Client: The target is a nucleotidyltransferase family protein from Clostridia.

Target sequence: MDRQEILNRLMAFPYDRDEYWVITGSAMVMYGIKEHAGDIDLGCSVKMADLLESDGYLYGRTKDGNRWFKVGESIEIFESWLYGSTIKMEGFRVISLNGLIEMKEKIGREKDFKDIALIKSFLKVKEELYSGDLPQTR

Starting nanobody: EVQLVESGGGLVQPGGSLTLSCAASGSSFSDYVLAWYRQAPGKKRELVAGINEEGSTKYMDSVKGRFTISRDNAKNSVYLQMNSLRAEDTAVYYCAAFRSRIFGKDYWGQGTLVTVSS

Consultant: All the structures and binding effects we discuss are computed predictions rather than measurements.

Client: The first step mutates the nanobody's Glu54 to Asp, in CDR2, numbering sequentially along each chain. What happens?

Consultant: The mutation is predicted to be harmless. Glu54 forms a salt bridge with target Arg61, while the shorter Asp holds no lasting contact, and binder Leu47 comes to rest against target Leu58. The bridge appears dispensable. With no gain, the starting design remains the reference, the best so far, on which each step is built and judged.

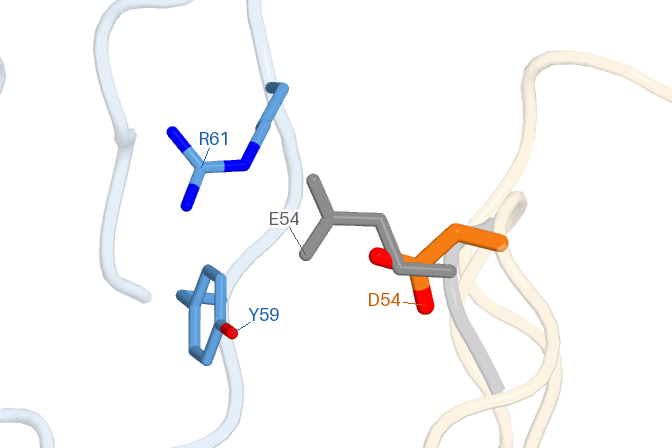
Glu54 to Asp near target Tyr59 and Arg61, with the old side chain gray, the new one orange and target residues blue. Throughout, dashed lines are the polar contacts of just the one model drawn; the text follows the consensus of the predictions, so the two can differ.

Client: What about Asp106 to Trp, in CDR3?

Consultant: It is predicted to destabilize the complex greatly. Asp106 pairs with the positive charge of target Lys70, which a bulky, neutral indole cannot do. The variant has no reliable docking position, so blaming lost charge or added bulk is an inference.

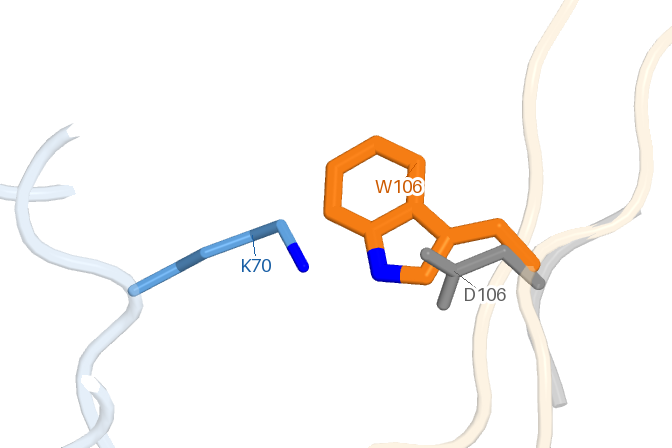
Asp106 to Trp, overlaid on the reference's pose, with target Lys70.

Client: And Val33 to Trp, in CDR1?

Consultant: This variant is predicted to bind worse. Val33 nestles against the hydrophobic side chains of target Leu58 and Trp68. With Trp the binding geometry is uncertain; it may simply be too large for that space.

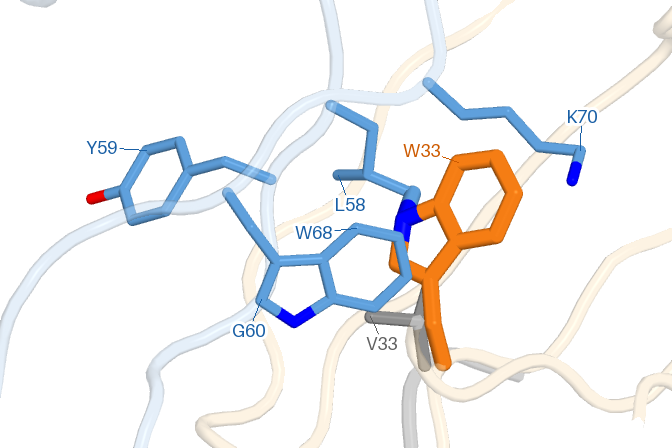
Val33 to Trp, with target Leu58, Tyr59 and Trp68.

Client: How does Ser100 to Lys fare, in CDR3?

Consultant: It is predicted to be harmful. The small Ser lies against target Trp68 and Phe78. The Lys variant cannot be placed with confidence, but a long, charged side chain plausibly suits this aromatic surface poorly.

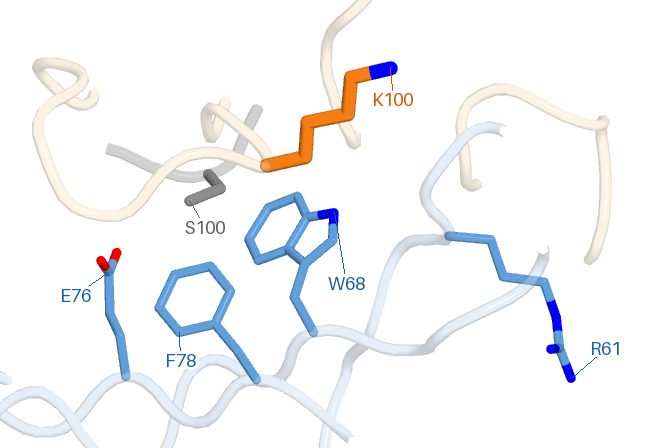
Ser100 to Lys, with target Trp68, Glu76 and Phe78.

Client: Next door, what does Arg101 to His do?

Consultant: Predicted binding is about unchanged. Arg101 forms a salt bridge with target Asp39 but sits near the like charge of target Lys70. His still touches Asp39, hydrogen bonds to target Asp41 and Glu76, and keeps the bond from its own backbone to Glu76. Elsewhere, binder Leu47 meets target Leu58, and binder Glu53 leaves target Gly60. One set of polar contacts seems to replace another, and the reference keeps Arg.

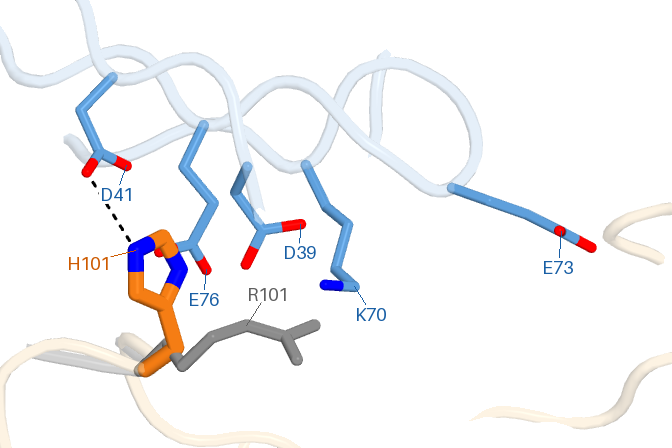
Arg101 to His, with target Asp39, Asp41, Lys70 and Glu76.

Client: Back in CDR2, what about Glu54 to Gln?

Consultant: It is predicted to be neutral, so the reference stands. The salt bridge with target Arg61 becomes a hydrogen bond. Together with the Asp variant, this suggests that charge pairing here contributes little.

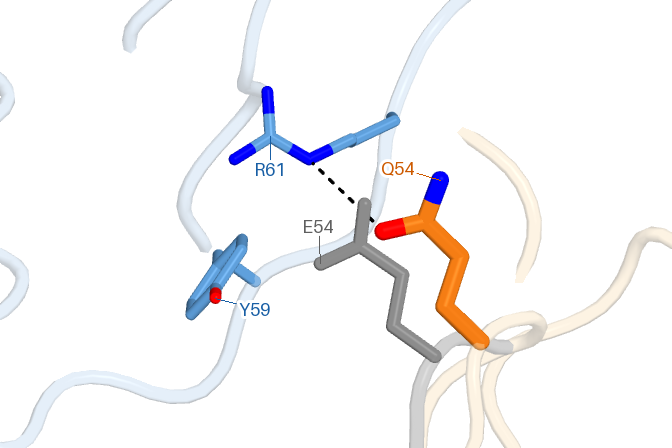
Glu54 to Gln, with target Tyr59 and Arg61.

Client: And Arg101 to Val?

Consultant: That is predicted to destabilize the complex, and no dependable pose emerges. Arg reaches target Asp39, and His also finds acidic partners. Val offers neither charge nor side-chain hydrogen bonds, which may be why it falls behind both.

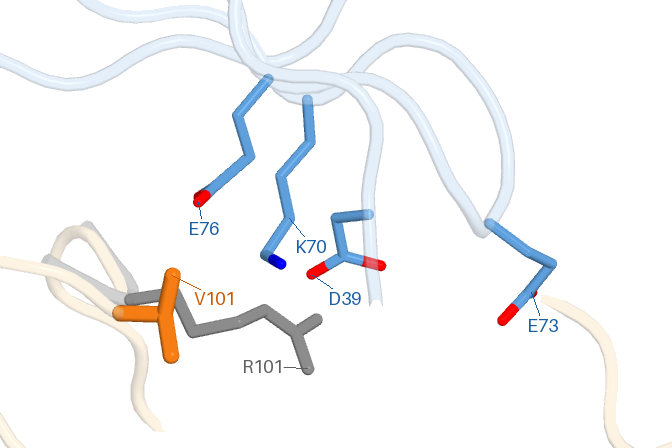
Arg101 to Val, with target Asp39, Lys70 and Glu76.

Client: What comes of Phe103 to Leu, in CDR3?

Consultant: The mutation is predicted to be harmless, though it is not carried forward. Phe103 leans on target Trp81, whereas Leu makes no persistent contact. That aromatic pairing apparently matters little.

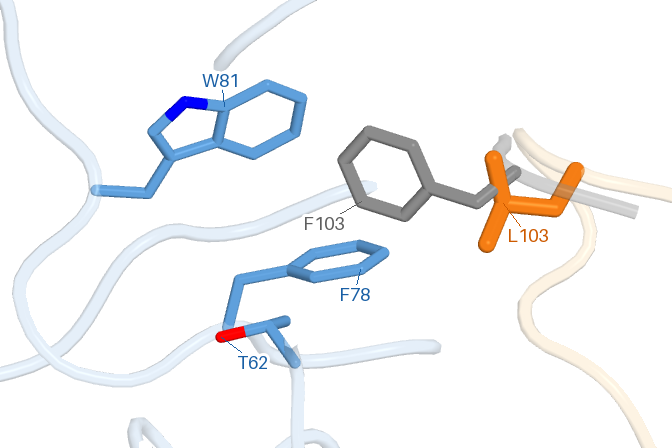
Phe103 to Leu, with target Phe78 and Trp81.

Client: How about Ser56 to Val, in CDR2?

Consultant: This variant is predicted to bind better and becomes the reference. Both Ser and Val only graze target Tyr59, while binder Phe103 gains contact with target Phe78. A nonpolar group may suit the neighborhood of the tyrosine ring, but the contacts do not clearly explain the gain.

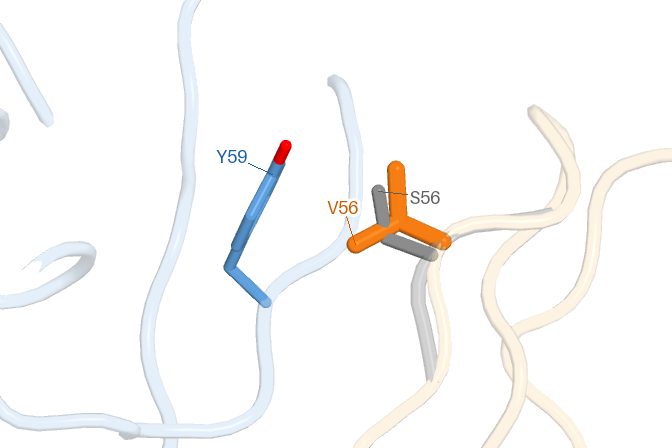
Ser56 to Val, with target Tyr59.

Client: With Val56 in place, what does Ser100 to Pro do?

Consultant: It is predicted to stabilize the complex, and Pro100 joins the reference. Like Ser, Pro sits against target Trp68 and Phe78, although binder Phe103 loses its contacts with target Phe78 and Trp81. Proline's compact, nonpolar ring fits well on aromatic faces and restricts the backbone, and either property could account for the benefit.

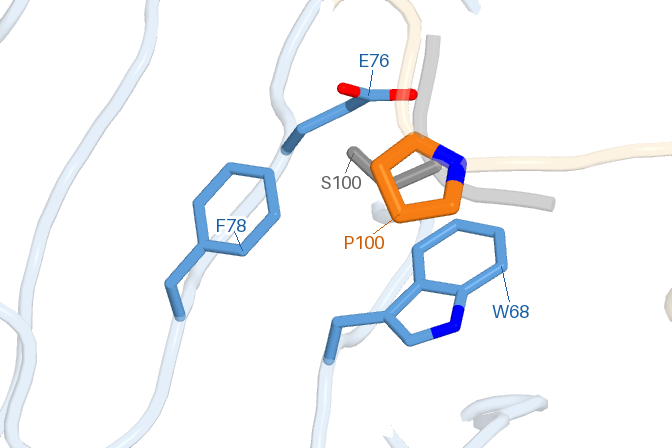
Ser100 to Pro, with target Trp68 and Phe78.

Client: What about Asn52 to Phe, in CDR2?

Consultant: It is predicted to be very harmful. Asn52 hydrogen bonds to the backbone of target Tyr59. The Phe side chain cannot make that bond and needs more room. Both are plausible causes, though the variant's placement is too uncertain to tell.

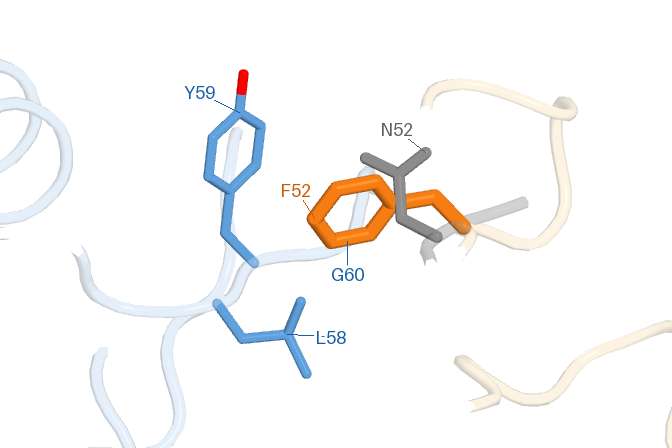
Asn52 to Phe, with target Leu58, Tyr59 and Gly60.

Client: How does Asp106 to Trp fare on the current reference?

Consultant: Again it is predicted to bind much worse, with no trustworthy pose. Asp106 now lies near the like charge of target Glu76, yet it still bridges to target Lys70. Any relief of repulsion seems outweighed by losing the bridge or accommodating Trp.

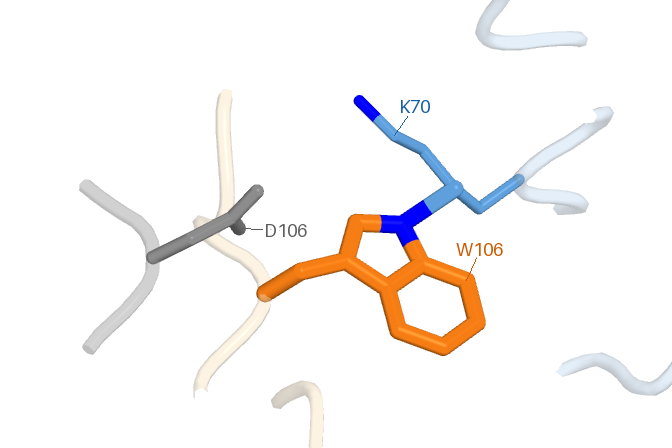
Asp106 to Trp, with target Lys70.

Client: And Pro100 to Asp?

Consultant: This step is predicted to be harmful. Asp touches target Trp68 and Phe78 just as Pro does, so the partners alone do not explain it. Holding a carboxylate against aromatic rings, partly away from water, is probably costly, and the loop also loses proline's restraint.

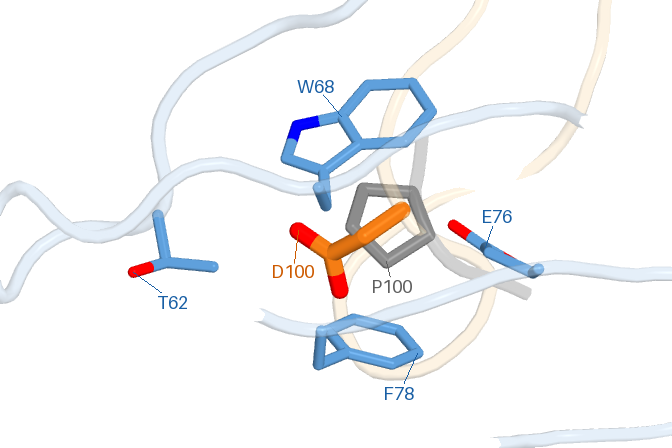
Pro100 to Asp, with target Trp68, Glu76 and Phe78.

Client: What happens with Phe98 to Leu, in CDR3?

Consultant: It is predicted to be helpful, so the reference takes Leu98. Phe presses against target Lys70, while Leu only brushes that residue and target Trp68. Meanwhile, the backbone of binder Arg99 gains a hydrogen bond to Lys70. The smaller side chain may leave room for that bond to form.

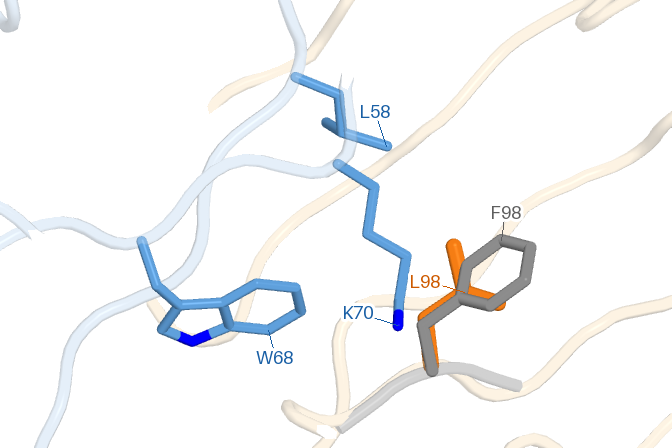
Phe98 to Leu, with target Leu58, Trp68 and Lys70.

Client: And its neighbor, Arg99 to Glu?

Consultant: The mutation is predicted to destabilize the complex. The backbone bond to target Lys70 disappears, Glu only skims target Trp68, and binder Val33 loses its contact with Trp68. Since Glu has the same backbone atoms as Arg, the side chain probably influences how the loop sits.

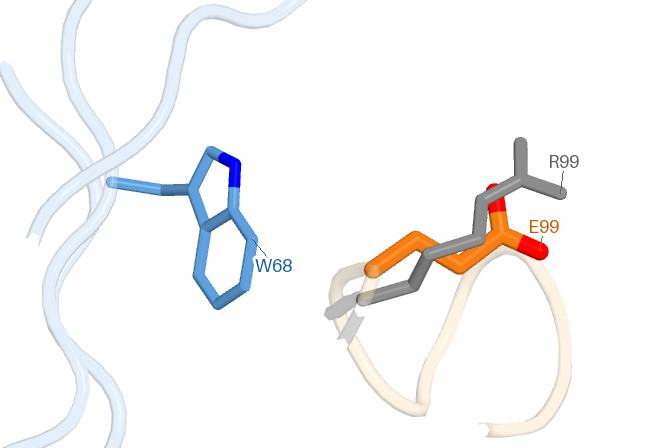
Arg99 to Glu, with target Trp68.

Client: What about Pro100 to Leu?

Consultant: This variant is predicted to bind far worse. Leu keeps Pro's contacts with target Trp68 and Phe78. Binder Arg101 even gains salt bridges to target Asp41 and Glu76, and binder Leu47 touches target Leu58, so the contacts do not account for the loss. Taken with Ser, Lys and Asp, this suggests that compact shape and backbone restraint count for more here than hydrophobicity alone.

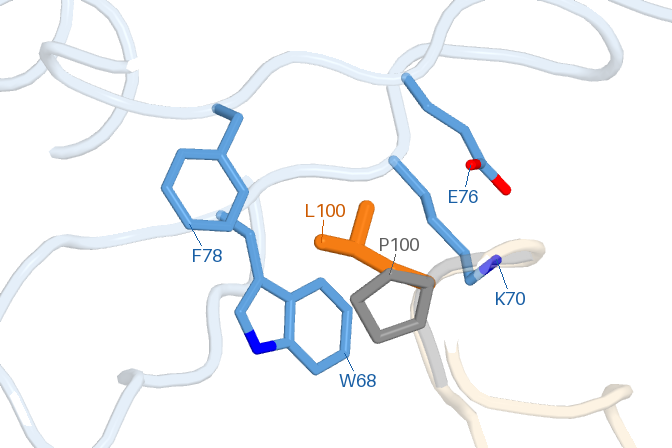
Pro100 to Leu, with target Trp68, Glu76 and Phe78.

Client: How does Ile102 to Trp turn out, in CDR3?

Consultant: It is predicted to be strongly harmful. Both side chains lie against target Phe78, Trp81 and Arg109, so the cause is not evident from the contacts. The broad, rigid indole may fit poorly where the smaller Ile sits comfortably.

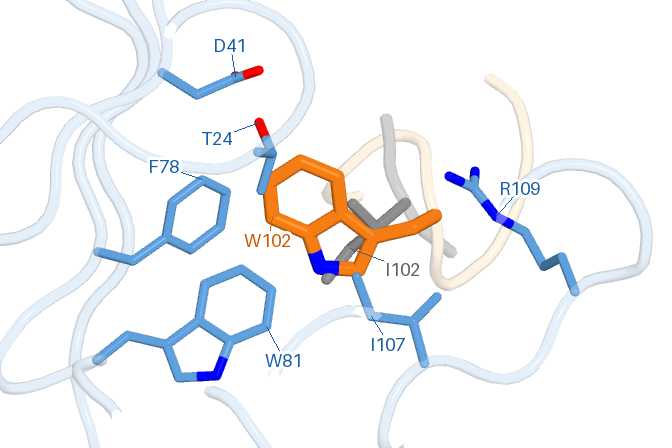
Ile102 to Trp, with target Phe78, Trp81 and Arg109.

Client: And Asn52 to Val?

Consultant: That is predicted to destabilize the complex severely. The hydrogen bond to the backbone of target Tyr59 is gone, and Val scarcely reaches target Tyr59 and Gly60. Binder Glu53 loses its contact with Gly60 and its bond to the backbone of target Arg61, and binder Glu54 no longer rests against Arg61, though binder Leu47 gains contact with target Leu58. Since both Val and Phe fare badly, the Asn hydrogen bond probably anchors this part of CDR2.

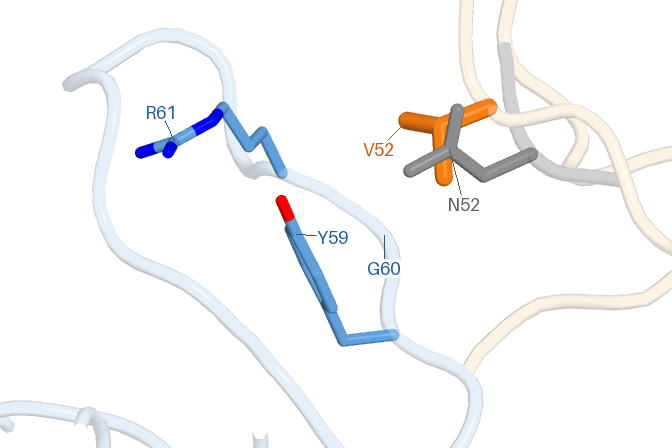
Asn52 to Val, with target Tyr59, Gly60 and Arg61.

Client: Which design is best overall?

Consultant: The one combining Ser56 to Val, Ser100 to Pro and Phe98 to Leu. It is predicted to bind far better than the start, with moderate confidence in its modelled interface.

Its sequence: EVQLVESGGGLVQPGGSLTLSCAASGSSFSDYVLAWYRQAPGKKRELVAGINEEGVTKYMDSVKGRFTISRDNAKNSVYLQMNSLRAEDTAVYYCAALRPRIFGKDYWGQGTLVTVSS

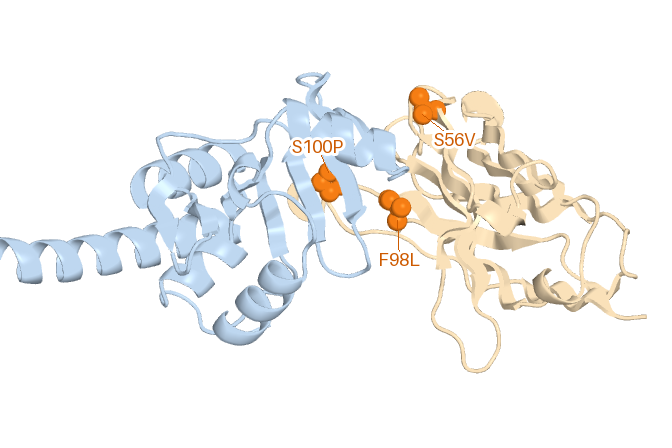
The whole final complex, with the target pale blue, the binder pale orange and the side chains that differ from the start as orange spheres.

Client: So what does this target want from a binder?

Consultant: In CDR3, the predictions favor a compact, rigid Pro100 against target Trp68 and Phe78, and a medium-sized hydrophobic Ile102 against target Phe78, Trp81 and Arg109. They favor Arg or His at binder position 101, facing the target's acidic residues. Target Lys70 is best met by Asp106 and the backbone of Arg99, with Leu rather than Phe at position 98.

In the other loops, they favor a small Val33 against target Leu58 and Trp68, Asn52 bonded to the backbone of target Tyr59, and Val56, which rests on that tyrosine in the final model. Binder positions 54 and 103 tolerate the conservative mutations tried.

The predictions argue against Trp at binder positions 33, 102 and 106, Lys, Asp or Leu at 100, Glu at 99, and nonpolar replacements at 52 or 101. They favor side chains of fitting size that preserve the polar anchors over ones that merely add bulk or contacts.